Interviewer: How does the starting design, a 64-residue minibinder, sit on its target, ATPase P from a Deltaproteobacteria bacterium?

The target is: MFCCFLRDSSPKGVKMLSYDIPGYGRLQIENVVFDFNGTLVSDGRISAKVKDRLNLLAKKTNVVIVTSDTRGNVREIFKKIKVNIKIIEGEDSSKKKEALIEELGSDKTVAVGNGRNDHLMLRKALFSICVIDKEGSYSKSLMNADVIVKSPLDAIDFLLKPLRIIATLRD

The starting binder is: NNLSPEERKEAAREALAEFKEDARVYRERIRRMEEKGINAAFIKQRYERLVKAHPEEYNILYGQ

The predicted pose of the binder on its target:
């Protein structure tokens, strides 16, 4: 099911990031799920730099943007970037985001979020990043995160720059 | 304004219920990952952090 929405193909049909972290072992990631509002978007805007970084990340792993898309424009925003968009509708958004992590495979998925409706996907994912930006963050989302960063750029760069992951997580 | 005694009891029940569910999820996940030979180190650290933040709830559910 999940693979039918992916546009990227590796030699074996799976893109993956792998990190060997002293004292913690290997972290292997096939999927990265980003909450859109409050995480990638601040004050209704997403910067060109964030989109460029997402494009770089999407070349290395399956990037999924999860959102309610209340403005109806998320697909247009990411039209030229090879990310997968998951629109969630209705109530219980936190449980629907958690279900997405389970569908993708929680043992190979990173979640990135900040708000109350992110706390369950952050709890479920193998590795979780909480973004504390201008909009702040929900305390249980902070509790469920492995790493806290100050911007969406830092969240993406954390994954793109192995030295940051190793320096932050090593013994 | 402070919470009433009844509001405090309800808040404590909610906190215990939330901890119970979070702990159950982490404990079950760690078990499943270890059975599969998958490294659960990050999930264990999250669980340890959760327990440290909720010592009373932990003792109620898993203490002797």
């Amino acid at each position: 099911m999940f693979c039918c929405f992916l546009r990227d193909s590796s030699p074996k049909g799976v893109k993956m990031l792998s990190y060997d972290i002293p004292g913690y072992g290997r972290l292997q990631i096939e999927n990265v799920v980003f909450d859109f509002n409050g995480t990638l978007v601040s004050d209704g805007r997403i910067s060109a730099k964030v989109k460029d970084r997402l494009n770089l990340l999407a070349k290395k792993t399956n990037v999924v943007i999860v959102t309610s898309d209340t403005r109806g424009n998320v697909r247009e925003i990411f039209k030229k970037i090879k990310v997968n968009i998951k629109i969630i509708e209705g109530e219980d958004s936190s449980k629907k985001k958690e279900a997405l992590i389970e569908e993708l495979g929680s043992d190979k998925t990173v979640a990135v979020g900040n708000g109350r409706n992110d706390h369950l996907m952050l709890r479920k994912a193998l590795f979780s990043i909480c973004v504390i930006d201008k909009e702040g963050s929900y305390s249980k989302s902070l509790m469920n995160a492995d790493v806290i960063v100050k911007s969406p750029l830092d969240a993406i760069d954390f994954l793109l720059k192995p030295l940051r992951i190793i320096a932050t997580l090593r013994d | 304004n402070n919470l009433s005694p009844e509001e405090r009891k309800e808040a404590a029940r909610e906190a215990l219920a939330e901890f119970k569910e979070d702990a159950r999820v982490y404990r079950e996940r760690i078990r499943r990952m270890e059975e599969k030979g998958i490294n659960a180190a990050f999930i264990k650290q999250r669980y340890e952090r959760l327990v440290k933040a909720h010592p009373e709830e932990y003792n109620i559910l898993y203490g002797q």

Designer: Every structure and every verdict on binding here comes from computation, not measurement. Two binder helices lie against the target. On helix 1, E18 and D22 form salt bridges with target K140, and D22 also pairs with R123. Binder V25 and Y26 rest against that arginine, while R29 reaches target D107. From the connecting loop, I38 and N39 meet target D107 and Y24. On helix 2, F42 sits among hydrophobic side chains, Q45 leans on target Y24, and R46 and R49 hydrogen-bond to the target's backbone.

Interviewer: Take that as the baseline, with any better mutant succeeding it. What does the replacement F42→E do to binding?

Designer: It is predicted to impair binding. Binder F42 nestles among target I21, Y24, L27, F127 and L169, whereas the mutant has no reliable placement. Burying a carboxylate in that greasy patch would probably cost it its water with little in return.

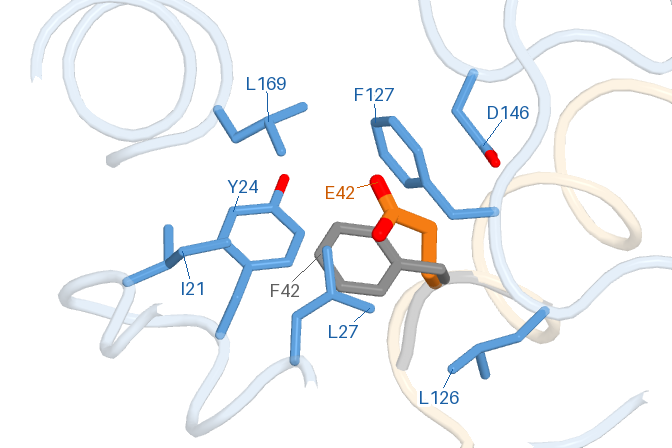
F42→E laid onto the earlier pose, with the old side chain gray, the new one orange, and target residues including I21, Y24 and F127 blue. Throughout, dashed lines are the polar contacts of just the one model drawn; the description keeps to bonds found in a majority of the models.

Interviewer: How does V25→Y affect the thermodynamic favorability of binding?

Designer: It goes down in the prediction. The small valine on helix 1 fits against target R123. With tyrosine there is no dependable pose to inspect, but the ring may be too bulky for that space.

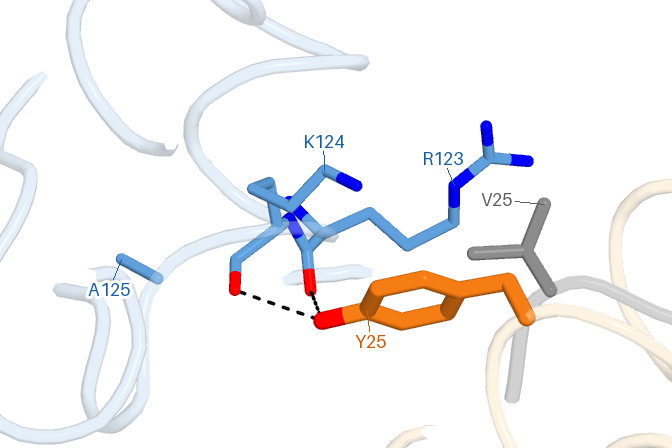
V25→Y beside target R123, K124 and A125.

Interviewer: Does R29→V make for a better or a poorer fit?

Designer: A poorer one, with weaker predicted binding. Binder R29 forms a salt bridge with target D107 and hydrogen-bonds to the backbone of S106 and K124. The mutant's placement is uncertain, and a short, nonpolar side chain could supply none of those bonds.

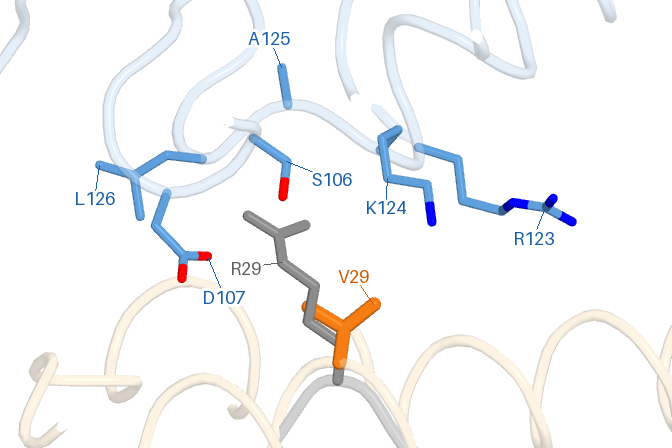
R29→V laid onto the earlier pose, near target S106, D107 and K124.

Interviewer: Suppose I'm considering ordering D22→L. Does it bind better or worse than the baseline?

Designer: Worse, as computed. The aspartate on helix 1 pairs with two positive target residues, R123 and K140. Leucine has a similar branched shape but no charge, which may be why no convincing complex emerges.

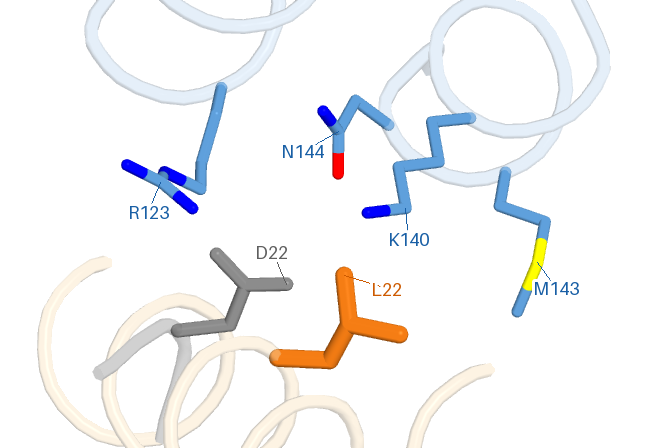
D22→L with target R123, K140, M143 and N144.

Interviewer: Following Q45→R, how does the binder compare with the baseline?

Designer: It is predicted to bind better, so R45 is carried forward. Like the glutamine, this helix 2 arginine lies against target Y24, but it adds a hydrogen bond to the backbone of G23, plausibly through its longer reach. Elsewhere, binder F42 gains contact with target G25 and R26, and binder R29 gains a hydrogen bond to target S106, so the benefit may be spread across the interface.

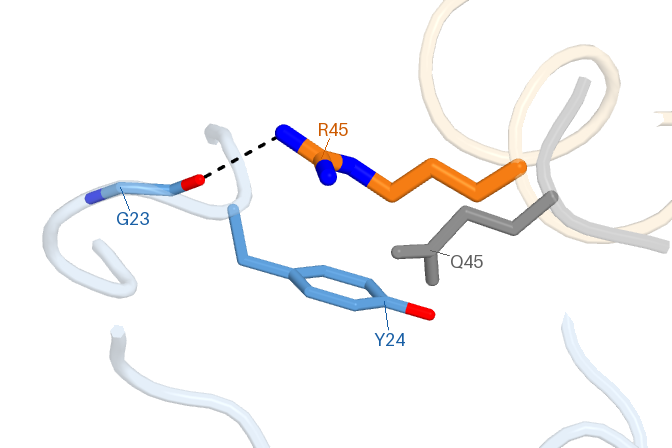
Q45→R beside target G23 and Y24.

Interviewer: Does L50→E impair binding or help it?

Designer: It impairs predicted binding severely. In the baseline, L50 on helix 2 rests against target M143, a pairing of nonpolar side chains. The mutant cannot be placed with confidence, and I suspect a charge is poorly tolerated at this spot.

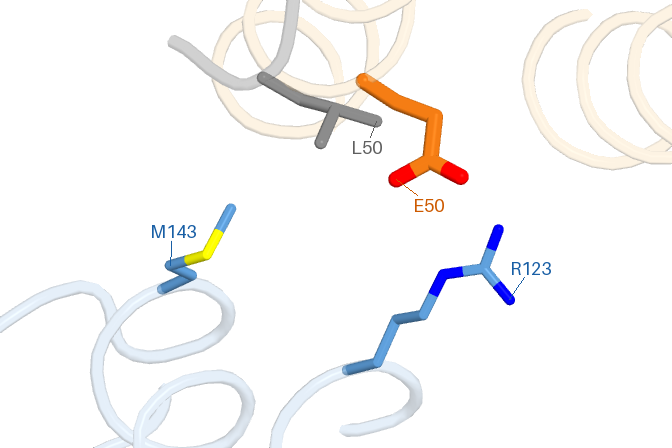
L50→E with target R123 and M143.

Interviewer: Explain what R45→A does to binding.

Designer: It weakens modelled binding. Alanine keeps neither the hydrogen bond to target G23 nor the packing against Y24, and binder F42 loses touch with target G25 and R26. A methyl group seems too short to engage this edge of the site.

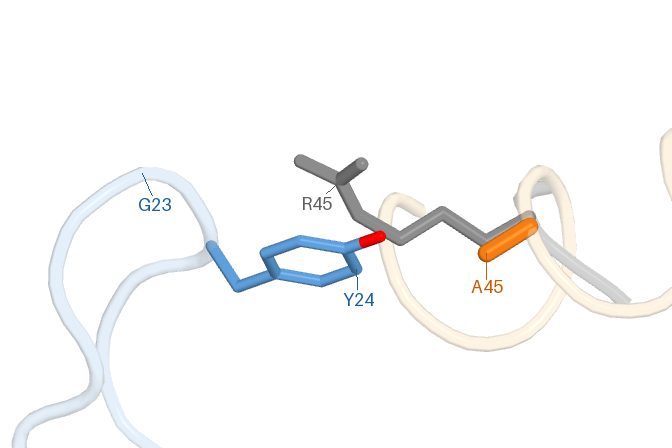
R45→A beside target G23 and Y24.

Interviewer: What happens to the favorability of binding with Y26→R?

Designer: It is predicted to fall sharply. The tyrosine on helix 1 lies against target R123 and hydrogen-bonds to N144, while the mutant finds no trustworthy pose. Losing the ring probably removes a good packing surface, and a positive charge beside R123 may add repulsion.

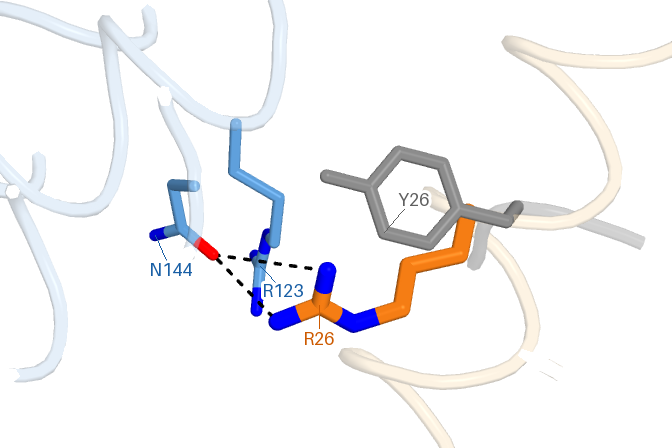
Y26→R with target R123 and N144.

Interviewer: Does R45→Y change how well the binder complements the target?

Designer: Yes, computed binding worsens. Yet tyrosine makes the same contacts as arginine, bonding to the backbone of target G23 and lying against Y24. The contacts don't explain the difference, and R45 stays.

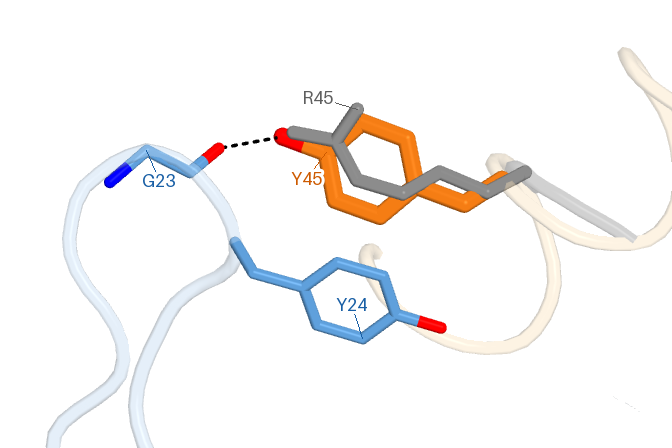
R45→Y beside target G23 and Y24.

Interviewer: If I order Y26→E, should I expect better or worse binding?

Designer: Expect much worse. Glutamate might seem a natural partner for target R123, but no reliable arrangement replaces tyrosine's packing there and its bond to N144. Since both charges fare badly, the likelier need is for the aromatic ring and its hydroxyl.

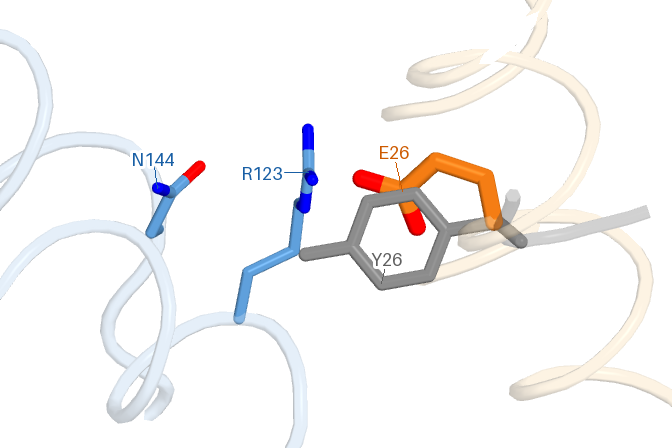
Y26→E with target R123 and N144.

Interviewer: How does R24→E compare with the baseline?

Designer: It binds better in the prediction, and E24 joins R45 in the baseline. Binder position 24 is on helix 1, and neither side chain there makes lasting contact with the target, so contacts offer no explanation. Reversing the charge could affect longer-range electrostatics or the helix itself, but that is conjecture.

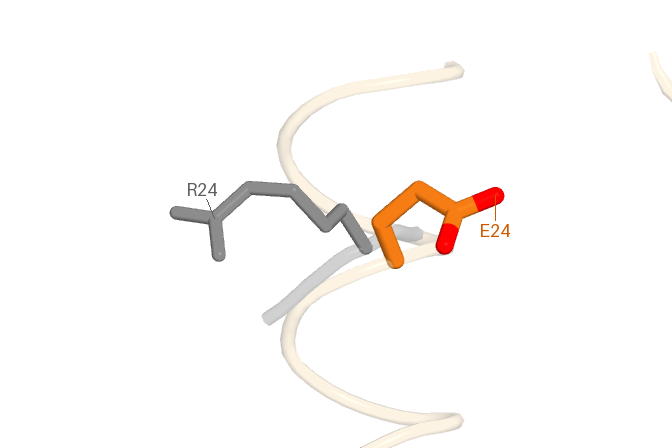
R24→E on the binder, with no target residue near enough to be drawn.

Interviewer: Does M33→L hurt binding or help it?

Designer: It hurts predicted binding. The methionine on helix 1 only grazes target D107 and L126, whereas leucine settles against D107. Binder K36 also gains a salt bridge to D107, and binder N39 gains hydrogen bonds to the backbone of target Y24 and R26. Those gains leave the result unexplained: more contacts need not mean a better design.

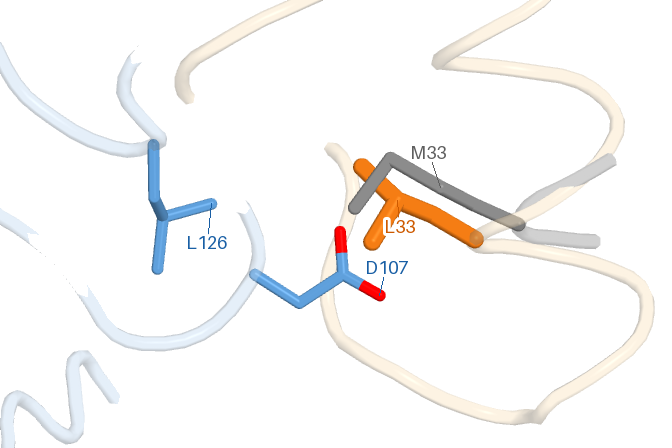
M33→L with target D107 and L126.

Interviewer: What does R46→F do to binding?

Designer: It greatly weakens computed binding. From helix 2, R46 hydrogen-bonds to the backbone of target L122, R123, A125, L126 and N144, and forms a salt bridge with D146. Backbone carbonyls and a carboxylate suit arginine's positive, hydrogen-donating tip. A phenyl ring cannot satisfy them, which probably explains why the mutant has no well-defined pose.

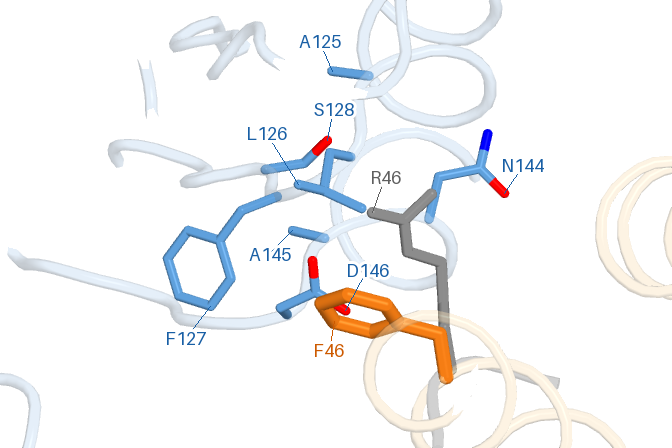
R46→F laid onto the earlier pose, near target A125, L126, N144 and D146.

Interviewer: With E24 now in the baseline, how does L50→E affect the favorability of binding?

Designer: It again drops steeply in the prediction. Here L50 only brushes target M143, and glutamate only brushes N144. Binder N39 gains a bond to the backbone of target R26, but binder D22 loses its salt bridges to R123 and K140, and V25 loses its packing against R123. The replacement on helix 2 appears to unsettle how helix 1 meets the target.

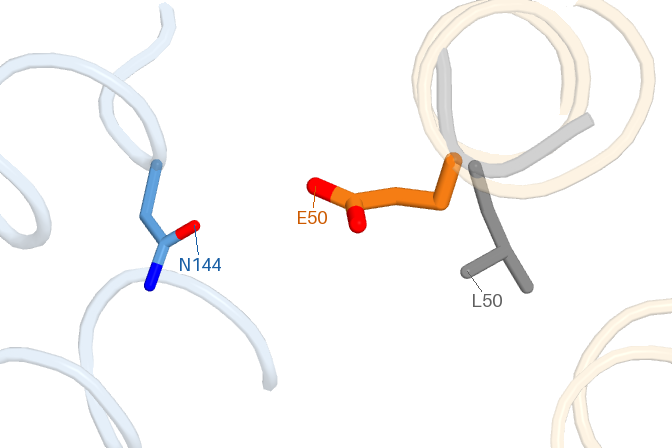
L50→E near target N144, with the old binder laid onto the new pose.

Interviewer: Is the fit better or poorer with D22→E?

Designer: Far poorer, judging by predicted binding. Aspartate bridges both target R123 and K140. Glutamate keeps the R123 bridge and packs against that residue, but lets go of K140, while binder I38 gains contact with target D107. Together with the leucine result, this suggests that both charge and length matter here.

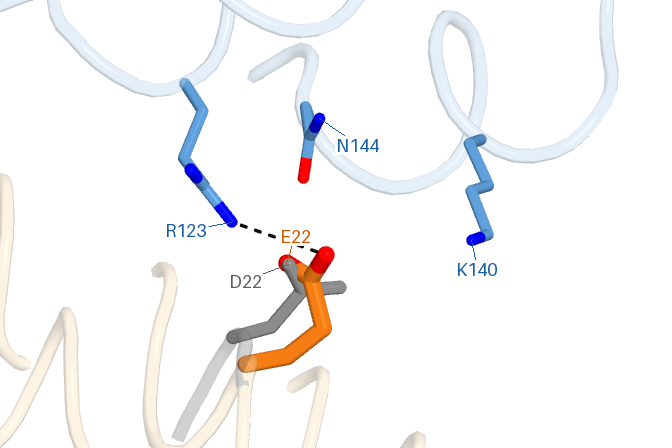
D22→E with target R123, K140 and N144.

Interviewer: Would ordering R29→Y get me a stronger or a weaker binder?

Designer: A weaker one is expected. Tyrosine keeps arginine's hydrogen bonds to target S106 and K124 and adds one to the backbone of L126, while binder N39 gains one to the backbone of target Y24. The salt bridge to target D107 disappears. That loss or the rigid ring might be responsible, but the contacts don't settle it.

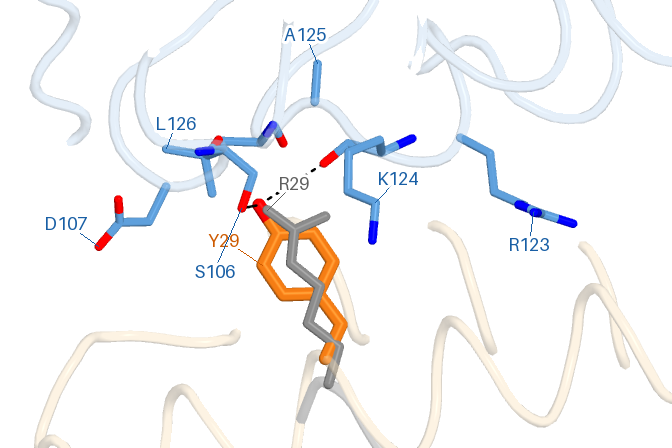
R29→Y near target S106, D107, K124 and L126.

Interviewer: Following R29→N, how does the binder compare with the baseline?

Designer: It is modelled to bind better, so N29 is kept. Asparagine hydrogen-bonds to target S106 and the backbone of K124. It too lacks the D107 salt bridge, so that bridge looks dispensable. Binder R32 now pairs with target E102, though it also nears the like-charged K124, and binder D22 gains packing against R123. Binder F42 and I43 lose contact with target L27 and L126, respectively. Perhaps a compact polar residue lets the helix settle differently while keeping bonds that valine cannot make.

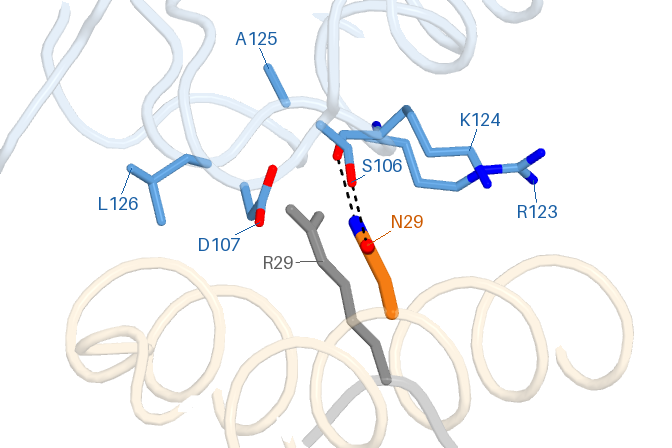
R29→N near target S106, D107, K124 and L126.

Interviewer: On this baseline, does F42→E impair binding or improve it?

Designer: It impairs predicted binding heavily. Phenylalanine contacts target I21, Y24, F127 and L169, while glutamate holds on to nothing consistently. Binder R45 also loses its hydrogen bond and packing with target Y24. Binder N39 comes to rest on Y24 but loses its bond to the backbone of target R26. The ring seems to hold its neighbors in position as well.

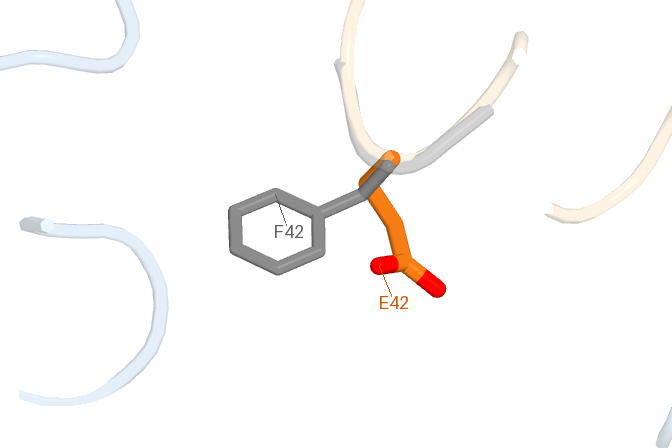
F42→E with the old binder laid onto the new pose and no target residue near enough to be drawn.

Interviewer: And what does F42→R do to binding?

Designer: It is predicted to weaken it greatly. The ring's contacts with target I21, Y24, F127 and L169 give way to an uncertain pose. Arginine has a longer hydrocarbon stem than glutamate, but this patch apparently accepts neither charge in place of phenylalanine.

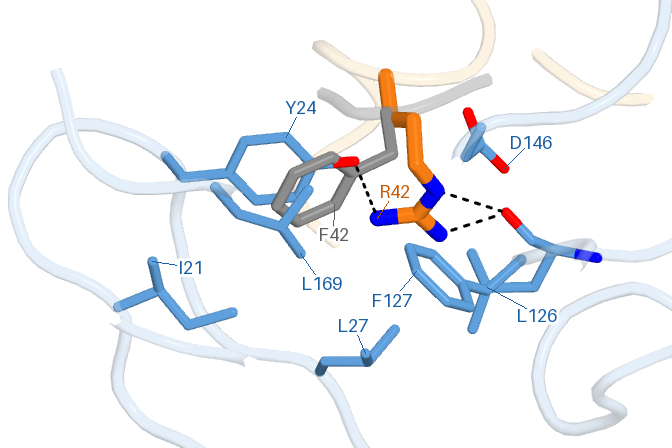
F42→R near target I21, Y24, F127 and L169.

Interviewer: Which design comes out best overall?

Designer: The one carrying Q45→R, R24→E and R29→N. It is predicted to bind far better than the start, and its interface is modelled with confidence.

Its sequence is: NNLSPEERKEAAREALAEFKEDAEVYRENIRRMEEKGINAAFIKRRYERLVKAHPEEYNILYGQ

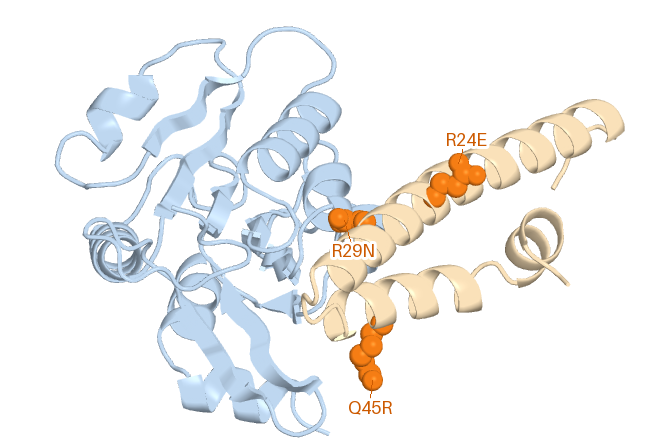
The whole final complex, with the target pale blue, the binder pale orange, and the side chains from R24→E, R29→N and Q45→R as orange spheres.

Interviewer: So what does this target want from a binder?

Designer: The predictions favor two anchors on helix 2: a hydrophobic ring, F42, in the patch formed by target I21, Y24, F127 and L169, and an arginine, R46, facing target D146 and the nearby backbone. At binder position 45, beside target Y24, arginine does better than glutamine, alanine or tyrosine.

On helix 1, they favor a close fit around target R123, with the short acidic D22 also reaching K140, the small V25 alongside, and the aromatic Y26 bonding to N144. At position 29, compact, polar asparagine does best against target S106 and K124. Glutamate is preferred to arginine at binder position 24, and methionine to leucine at 33, for reasons the contacts don't reveal.

The predictions argue against charges at binder positions 26 and 42, glutamate at 50, and bulky rings at 25, 29 and 46. They also discourage neutralizing or lengthening D22, where even one extra methylene carries a large computed cost.